# A nanobody against pyrimidine/purine nucleoside phosphorylase, swap by swap

The surface this nanobody covered on pyrimidine/purine nucleoside phosphorylase was built mostly of β-strands, with a few loop residues alongside. It mixed aromatic and aliphatic side chains with polar and charged ones.

Target sequence: MSEFSGVTVVREANIYFNGAVASHTVLFPDGSKKTLGIMQPGEYTFSTGAAELMEILSGELDLQLAGETGWRRIGGGQSFEVPANSSFTMKVQTVSDYCCSFLS

Starting nanobody: EVQLVESGGGLVQPGGSLTLSCAASGSISGFRIMAWYRQAPGKKRELVAEIYRGGYTRYMDSVKGRFTISRDNAKNSVYLQMNSLRAEDTAVYYCAAVPGNNLSLAPSHWGQGTLVTVSS

Predicted starting complex, target first:
């Protein structure tokens, strides 16, 4: 189990799909940032600018990256990367929480 | 696809002021973050200022107190007021945006850039 220490949390939440997905931005002393979020069951498509790392802390979902025809099951304790300038779709099966960061 | 176009760059003396504008070809009200980046020759592109949809702003340390970012959703525009300019502020300035469907909050939309030269 991990925790973040000595960070700044942006008080304004990032709201998606009328609250079905929501997160807070976490700013680290080294200038990097991550988002900590929660997703309700549902299907969501997101885009990337920079490549992203998605860490699923708990829950279950099926993942499809852009250009793929199949789906991968992702559960709590697993992660996946999304290429820069791309998109991905998640079919969230159970309430899931995540940590998202970009890879520069 | 929303396009971003910067304007307002130019040559200015140290201590002077400039206002940069970023005009979007469509609505910016849905963008989570609007930002200004800059890149000097031979250096990495760096975040200068950003503004969240709800009004939270963040600035790089070297420009705090001198630069102000603002967004006007009704005009689909973002501004960077630059005061007390220094030679070190010389760079190409880029408007950038984080769209509503991005989870990492890294920009995916970029303008072409506008050159700011601070020289006597």
């Amino acid at each position: 189990m991990s925790e973040f220490s000595g960070v700044t949390v942006v008080r304004e939440a990032n709201i998606y799909f009328n609250g079905a997905v929501a997160s807070h931005t976490v700013l680290f002393p080294d200038g990097s940032k991550k988002t900590l979020g929660i997703m309700q069951p549902g299907e969501y498509t997101f885009s990337t600018g920079a490549a992203e790392l998605m860490e699923i802390l708990s829950g279950e979902l099926d993942l499809q990256l852009a250009g793929e025809t199949g789906w991968r099951r992702i559960g709590g304790g697993q992660s996946f990367e999304v290429p820069a300038n791309s998109s991905f779709t998640m079919k969230v099966q159970t309430v899931s929480d995540y940590c998202c960061s970009f890879l520069s | 696809e929303v396009q971003l176009v910067e304007s307002g760059g130019g040559l200015v003396q140290p201590g002077g002021s400039l206002t940069l504008s970023c005009a979007a070809s469509g609505s910016i009200s849905g963008f989570r973050i609007m930002a200004w980046y800059r890149q000097a020759p031979g250096k990495k592109r760096e975040l200068v200022a950003e503004i969240y949809r709800g009004g939270y702003t963040r600035y790089m340390d070297s420009v705090k107190g001198r630069f102000t970012i603002s967004r006007d959703n009704a005009k689909n525009s973002v501004y960077l007021q630059m005061n007390s300019l220094r030679a070190e502020d010389t760079a190409v300035y880029y408007c950038a945006a984080v769209p509503g469907n991005n989870l990492s909050l890294a920009p995916s939309h970029w303008g072409q850039g506008t050159l700011v030269t601070v020289s006597s």

All structures and outcomes here were computed, and no affinity was measured. Numbering runs sequentially along each chain and follows no antibody scheme.

In the starting model, the nanobody's CDR1 lay against target Asn14 and Tyr16, and CDR2 covered target Val10, Glu12 and Leu27. CDR3 reached from target Thr25 and Thr35 across to Phe46, Ser47 and Phe102. Each design was made from the best one so far, the incumbent, and compared with it. Swaps always refer to nanobody residues.

## Design 1: Gly54 to Ile

Swapping Gly54 to Ile sent predicted binding sharply downward. The backbone of this CDR2 glycine had hydrogen-bonded to target Glu12, whereas the variant could not be placed reliably on the target. A β-branched side chain may have restricted the loop's shape, though there were no trustworthy contacts to check that against. The starting design remained the incumbent.

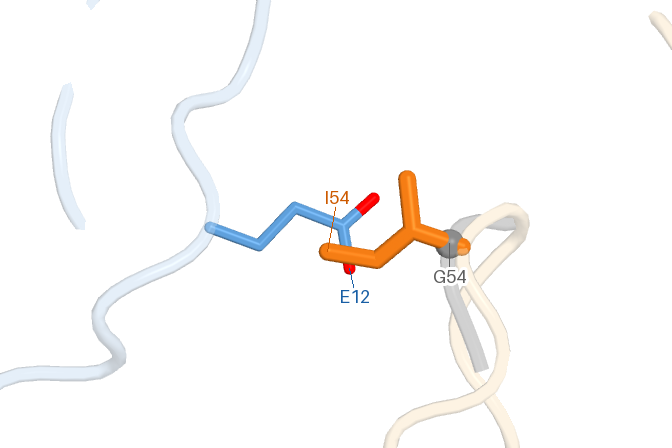
Gly54 to Ile near target Glu12, with the variant laid onto the earlier pose, the old residue in gray, the new in orange and the target in blue. Only one of the repeated predictions is pictured each time, with dashes for its possible hydrogen bonds; only those that persist from model to model count as bonds in the text.

## Design 2: Tyr52 to Lys

Against the incumbent, the Tyr52 to Lys variant was predicted to bind far more weakly. Tyr52, in CDR2, had only grazed target Val10, Glu12, Asn14 and Thr25, yet with lysine no convincing complex emerged. Even a loosely seated ring may have filled space or supported the loop in a way that a flexible, charged chain could not.

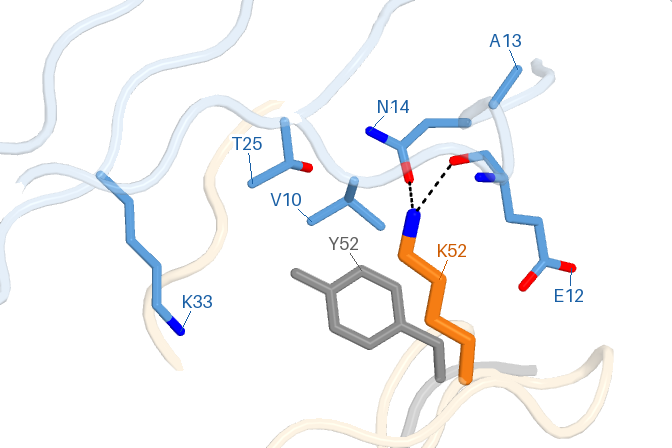
Tyr52 to Lys among target Val10, Glu12, Asn14 and Thr25.

## Design 3: Arg58 to Met

Next to the incumbent, the Arg58 to Met variant was expected to bind much worse. This CDR2 arginine had rested on target Leu27, close to the like charge of target Lys33. On paper, methionine would keep the packing and remove the repulsion, but the model lost any dependable binding orientation. The original contacts did not explain why.

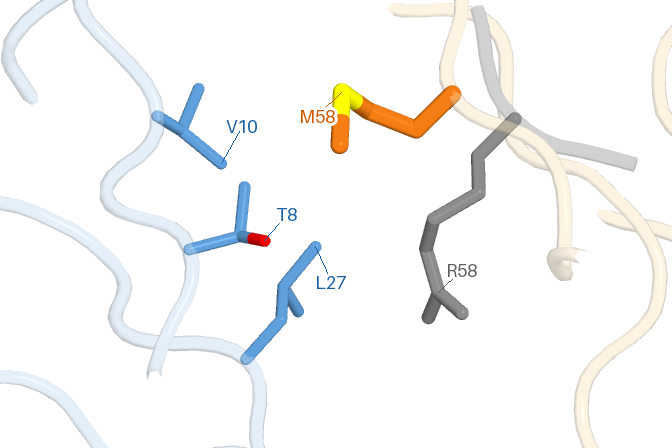
Arg58 to Met beside target Thr8, Val10 and Leu27.

## Design 4: Tyr52 to Trp, Gly54 to Arg and Asn102 to Ser

For Tyr52 to Trp, Gly54 to Arg and Asn102 to Ser together, predicted binding was higher. In CDR2, the larger Trp52 ring settled against target Val10 and Asn14, which tyrosine had only brushed, while Arg54 made glancing contact with target Glu12 and Ala13. In CDR3, Ser102 kept the backbone hydrogen bond to target Tyr16 but gave up asparagine's bonds to the target's Ser47 backbone and Glu52.

Elsewhere, nanobody Leu103 gained packing with target Phe88, and nanobody Glu50 lost its salt bridge to target Lys33. This comparison could not apportion the credit, and all three swaps went forward in the new incumbent.

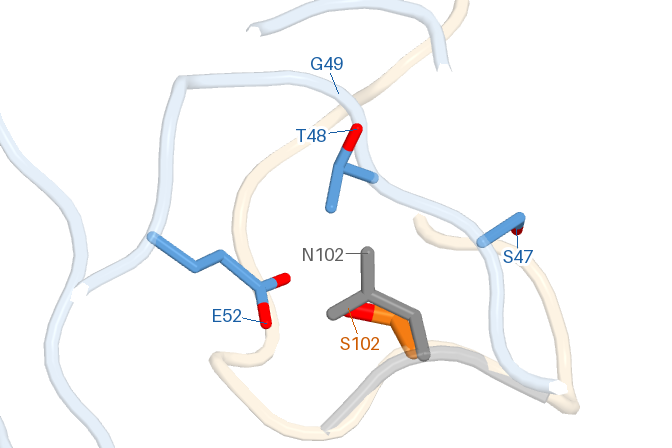
Asn102 to Ser with target Ser47, Thr48, Gly49 and Glu52.

## Design 5: Tyr56 to Pro

Tyr56 to Pro moved computed binding steeply downward. The CDR2 tyrosine had leaned on target Val10, and the variant found no well-defined position. Proline removes both the aromatic ring and the backbone NH while constraining the chain, so lost packing and a distorted loop were both plausible causes.

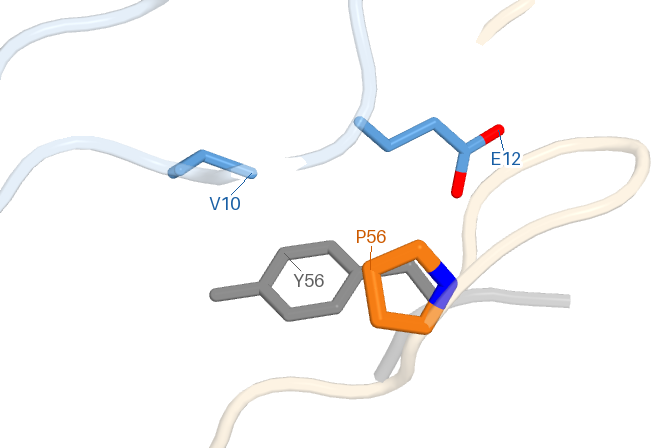
Tyr56 to Pro, laid onto the earlier pose, near target Val10 and Glu12.

## Design 6: Gly30 to Asp

Set against the incumbent, the Gly30 to Asp variant was predicted to bind tighter. Neither residue at this CDR1 position held a lasting contact with the target, although nanobody Trp52 now also packed against target Glu12. The effect may have been indirect, perhaps through a less flexible CDR1, but the contacts left the cause open. Asp30 was carried forward.

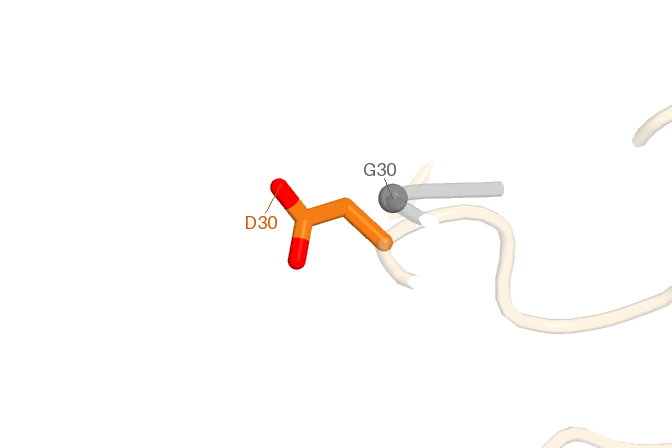
Gly30 to Asp, with no target residue near enough to be drawn.

## Design 7: Leu103 to Asn

The Leu103 to Asn variant bound far worse than the incumbent in the prediction. This CDR3 leucine had nestled among target Tyr16, Phe46, Met54, Phe88 and Tyr98, with its backbone hydrogen-bonded to target Thr35. With asparagine, the model gave no credible complex. The two side chains are similar in size, so the likely trouble was a polar amide in a hydrophobic pocket.

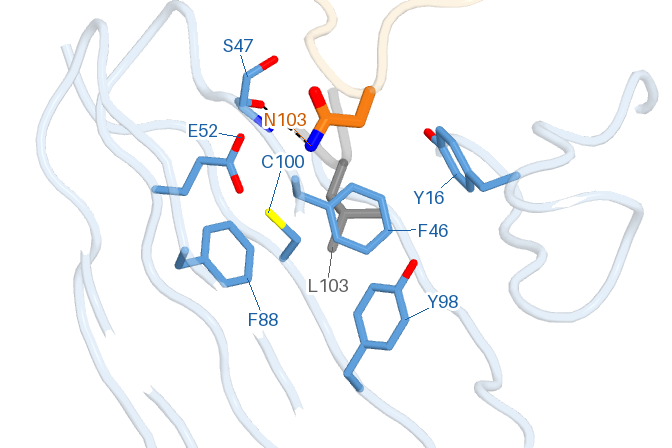
Leu103 to Asn among target Tyr16, Phe46, Phe88 and Tyr98.

## Design 8: Ser102 to Thr

For Ser102 to Thr, modelled binding was lower. Threonine kept the backbone bond to target Tyr16 and added packing against target Ser47. Nanobody Ser104 also gained a backbone hydrogen bond to target Glu52, and nanobody Ala106 met target Ala50. These additions did not account for the decline, though branching may have been awkward in this stretch of CDR3. The incumbent kept serine.

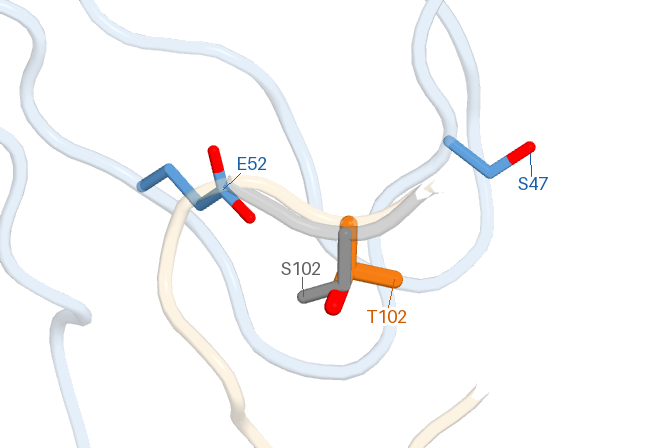
Ser102 to Thr beside target Ser47 and Glu52.

## Design 9: Arg32 to Leu

With Arg32 to Leu, predicted binding fell a long way. From CDR1, arginine had hydrogen-bonded to the backbone of target Ile15 and lain against target Tyr16. Leucine merely skimmed target Glu12 and Asn14, and nanobody Trp52 lost its packing with target Glu12. A branched, purely aliphatic side chain seemed a poor match for this partly polar patch.

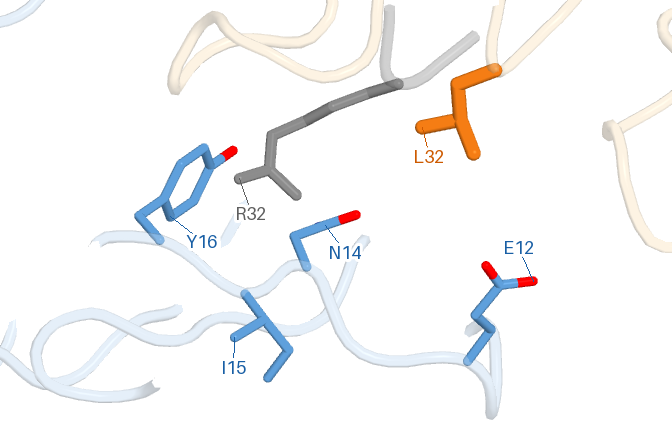
Arg32 to Leu with target Glu12, Asn14, Ile15 and Tyr16.

## Design 10: Arg32 to His

The Arg32 to His variant and the incumbent were predicted to bind about the same. Histidine gave up the contacts with target Ile15 and Tyr16 and packed against target Asn14 instead. Arginine's particular contacts were therefore replaceable. Read alongside leucine, this suggested that a flat, polar group able to sit on the strand was what mattered. Arg32 stayed.

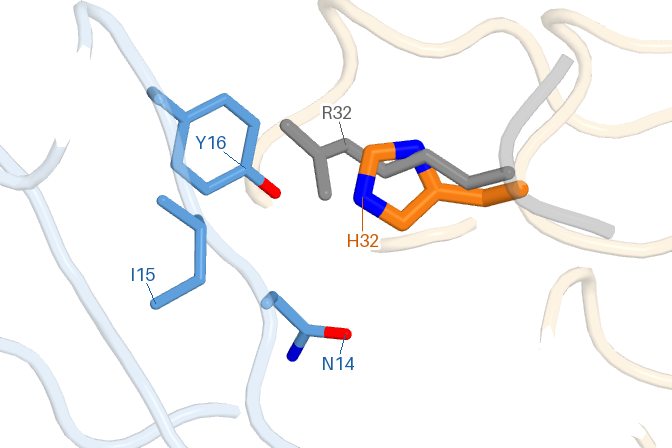
Arg32 to His alongside target Asn14, Ile15 and Tyr16.

## Design 11: Ser102 to Asn

Compared with the incumbent, the Ser102 to Asn variant was expected to bind better. Returning to the starting residue kept the backbone bond to target Tyr16 and restored the hydrogen bond to the backbone of target Ser47. The amide probably reached a partner that the shorter hydroxyl side chains could not, which implied that design 4 had improved despite its serine. Asn102 joined Asp30, Trp52 and Arg54 in the incumbent.

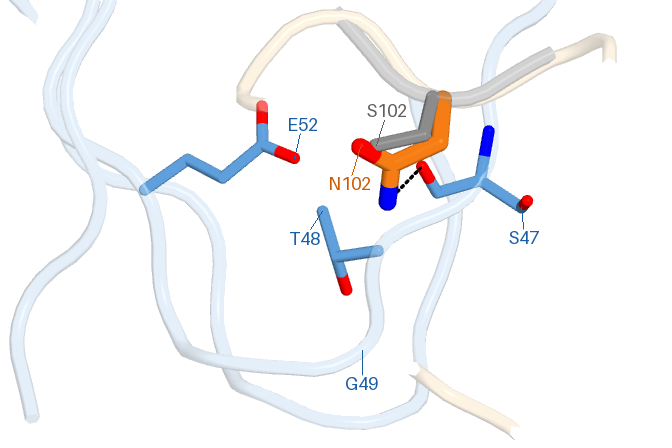
Ser102 to Asn near target Ser47, Thr48, Gly49 and Glu52.

## Design 12: Arg32 to His, Trp52 to Tyr and Leu105 to Gly

For the combination of Arg32 to His, Trp52 to Tyr and Leu105 to Gly, computed binding was much lower. His32 packed against and hydrogen-bonded to target Asn14. Tyr52 still covered target Val10 and Glu12 but lacked tryptophan's packing with target Thr25. In CDR3, Gly105 retained the backbone bond to target Lys33 while losing leucine's contact with target Thr25 and Thr35.

Nanobody Asn102 gained a bond to target Glu52, and nanobody Arg58 was no longer near target Lys33, but these changes did not compensate. Uncovering the target's threonines was a plausible cause, although no single swap could be blamed.

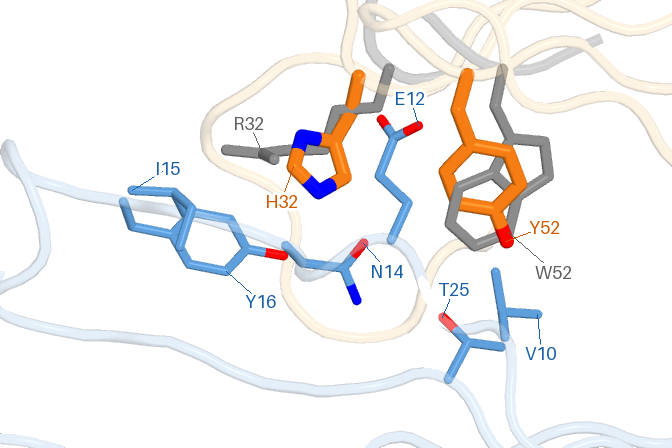
Trp52 to Tyr and Arg32 to His with target Val10, Glu12, Asn14, Ile15, Tyr16 and Thr25.

## Design 13: Trp52 to Tyr

On its own, Trp52 to Tyr shifted predicted binding downward. Tryptophan had packed across target Val10, Glu12 and Thr25, which tyrosine touched only lightly. New contacts from nanobody Asn102 to target Glu52 and from nanobody Leu103 to target Cys100 did not make up the difference. This isolated a benefit of Trp52, probably the broader reach of its indole. The loss was smaller than in design 12, suggesting that the other swaps there had added to the damage.

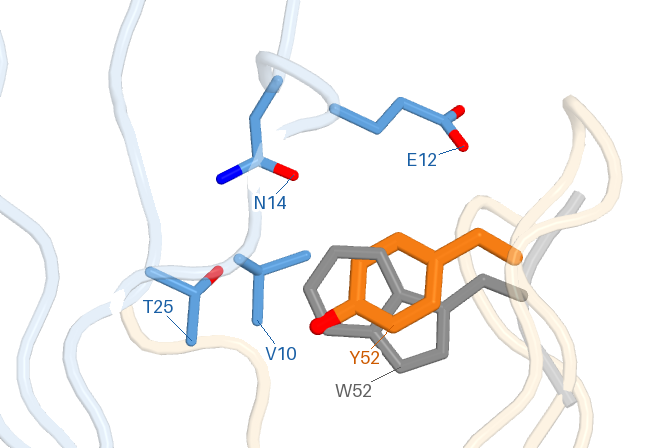
Trp52 to Tyr beside target Val10, Glu12, Asn14 and Thr25.

## Design 14: Pro99 to Gly

Between the Pro99 to Gly variant and the incumbent, there was little to choose in predicted binding. This CDR3 proline had just grazed target Ser47, and glycine made no persistent contact. Nearby, nanobody Asn101 traded a hydrogen bond to target Ser47 for packing against target Phe46. Proline's rigidity appeared dispensable, but the incumbent was unchanged.

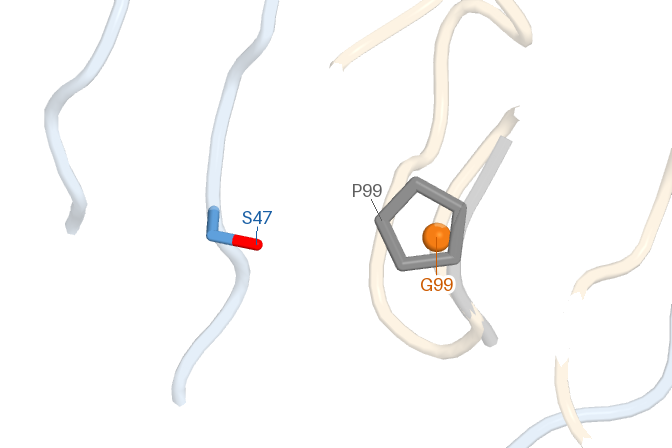
Pro99 to Gly near target Ser47.

## Design 15: Leu105 to Arg

Next to the incumbent, the Leu105 to Arg variant was modelled as binding far worse. Leucine had covered target Thr25 and Thr35, with its backbone bonded to target Lys33, and the arginine variant had no reliable placement. Threonine methyl groups offer a small nonpolar surface, and a long cationic side chain probably fitted it badly, particularly with a lysine nearby.

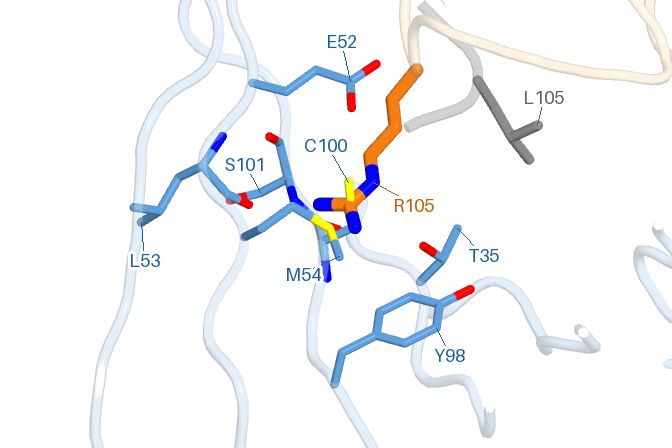
Leu105 to Arg, laid onto the earlier pose, with target Thr35, Glu52, Met54, Tyr98 and Cys100.

## Design 16: Tyr56 to Lys

For Tyr56 to Lys, expected binding was far lower. Lysine lost the packing against target Val10 and scarcely reached target Glu12, despite their opposite charges. Its CDR2 neighbours changed too: Trp52 came off target Thr25, Arg54 lost a backbone bond to target Glu12, and Arg58 no longer sat near target Lys33. In CDR3, Asn102 picked up target Glu52 and Leu103 picked up target Cys100. Together with the proline result, this suggested that the tyrosine ring helped seat CDR2 as a whole.

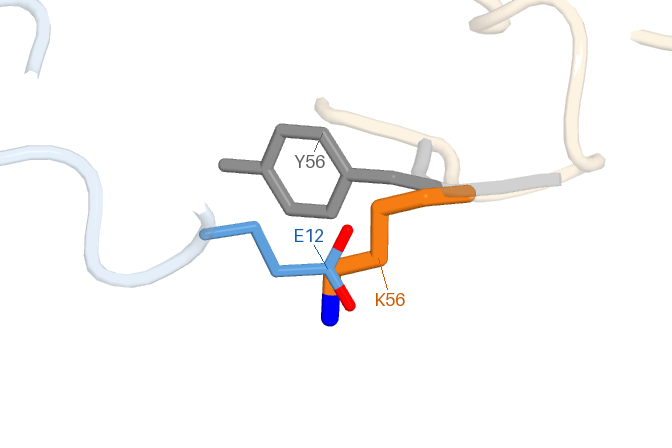
Tyr56 to Lys near target Glu12, with the old nanobody laid onto the new pose.

## Design 17: Pro99 to Gln

Pro99 to Gln moved predicted binding in neither direction to speak of. Glutamine brushed target Ser47, as proline had, and also target Thr48. As with glycine, the result fitted a tolerant position at the margin of the interface. The incumbent kept Pro99.

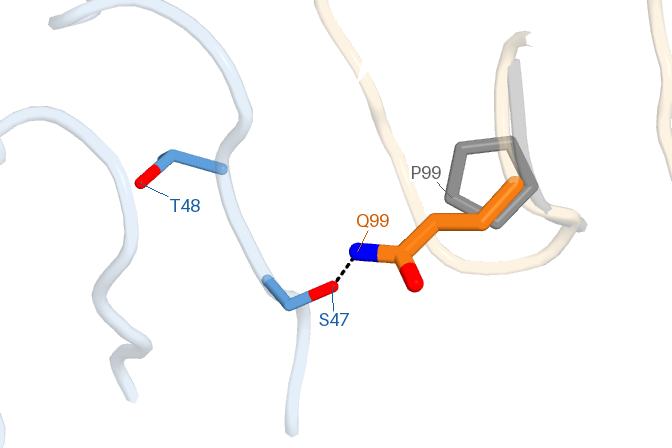
Pro99 to Gln beside target Ser47 and Thr48.

## Design 18: Asn101 to Arg

Against the incumbent, the Asn101 to Arg variant was predicted to bind much more weakly. This CDR3 asparagine had held target Ser47 through both backbone-to-backbone and side-chain hydrogen bonding. With arginine, the arrangement of the complex became uncertain. Such close pairing probably suited a short amide and left little room for a long, charged side chain.

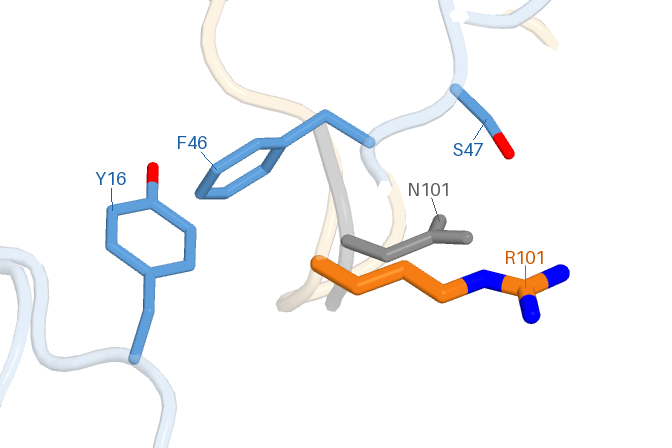
Asn101 to Arg with target Tyr16, Phe46 and Ser47.

## The best design and what the target wants

Design 11 finished as the best of the series, with predicted binding far better than that of the start. It differed from the start by Gly30 to Asp, Tyr52 to Trp and Gly54 to Arg.

Final nanobody: EVQLVESGGGLVQPGGSLTLSCAASGSISDFRIMAWYRQAPGKKRELVAEIWRRGYTRYMDSVKGRFTISRDNAKNSVYLQMNSLRAEDTAVYYCAAVPGNNLSLAPSHWGQGTLVTVSS

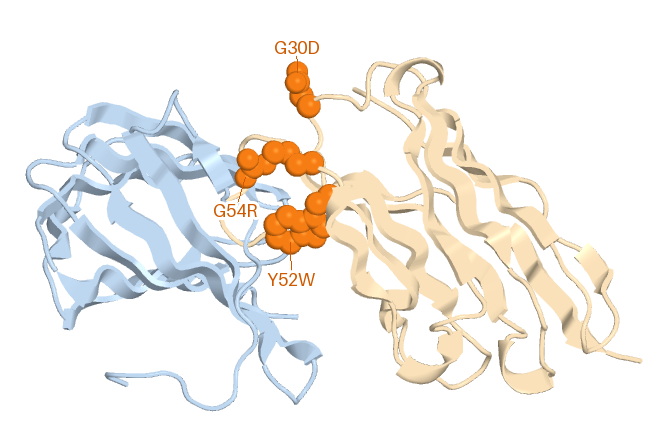
The whole final complex, with the target in pale blue, the nanobody in pale orange and the side chains that differ from the start as orange spheres.

In CDR3, the predictions favored hydrophobic packing beside short polar side chains. Leu103 filled the pocket of target Tyr16, Phe46 and Met54, and Leu105 covered target Thr25 and Thr35. Nanobody Asn101 and Asn102 hydrogen-bonded to target Ser47, with asparagine preferred to serine at 102, and serine to threonine. Nanobody Ser104 and Ala106 both lay against target Phe102 but were never varied.

In CDR2, they favored aromatic rings over target Val10, with tryptophan at 52 and tyrosine at 56, and they favored keeping Arg58 despite its like-charged neighbour. Nanobody Arg54 formed a salt bridge with target Glu12 in the final model, though its contribution was never isolated. In CDR1, arginine or histidine served at 32, and aspartate outdid glycine at 30 without any steady contact.

Nanobody position 99 tolerated both alternatives tried. Elsewhere on the nanobody, the predictions argued against a polar amide at 103, lysine in place of either CDR2 ring, arginine at 101 or 105, proline at 56, and the nonpolar replacements Leu32, Ile54 and Met58.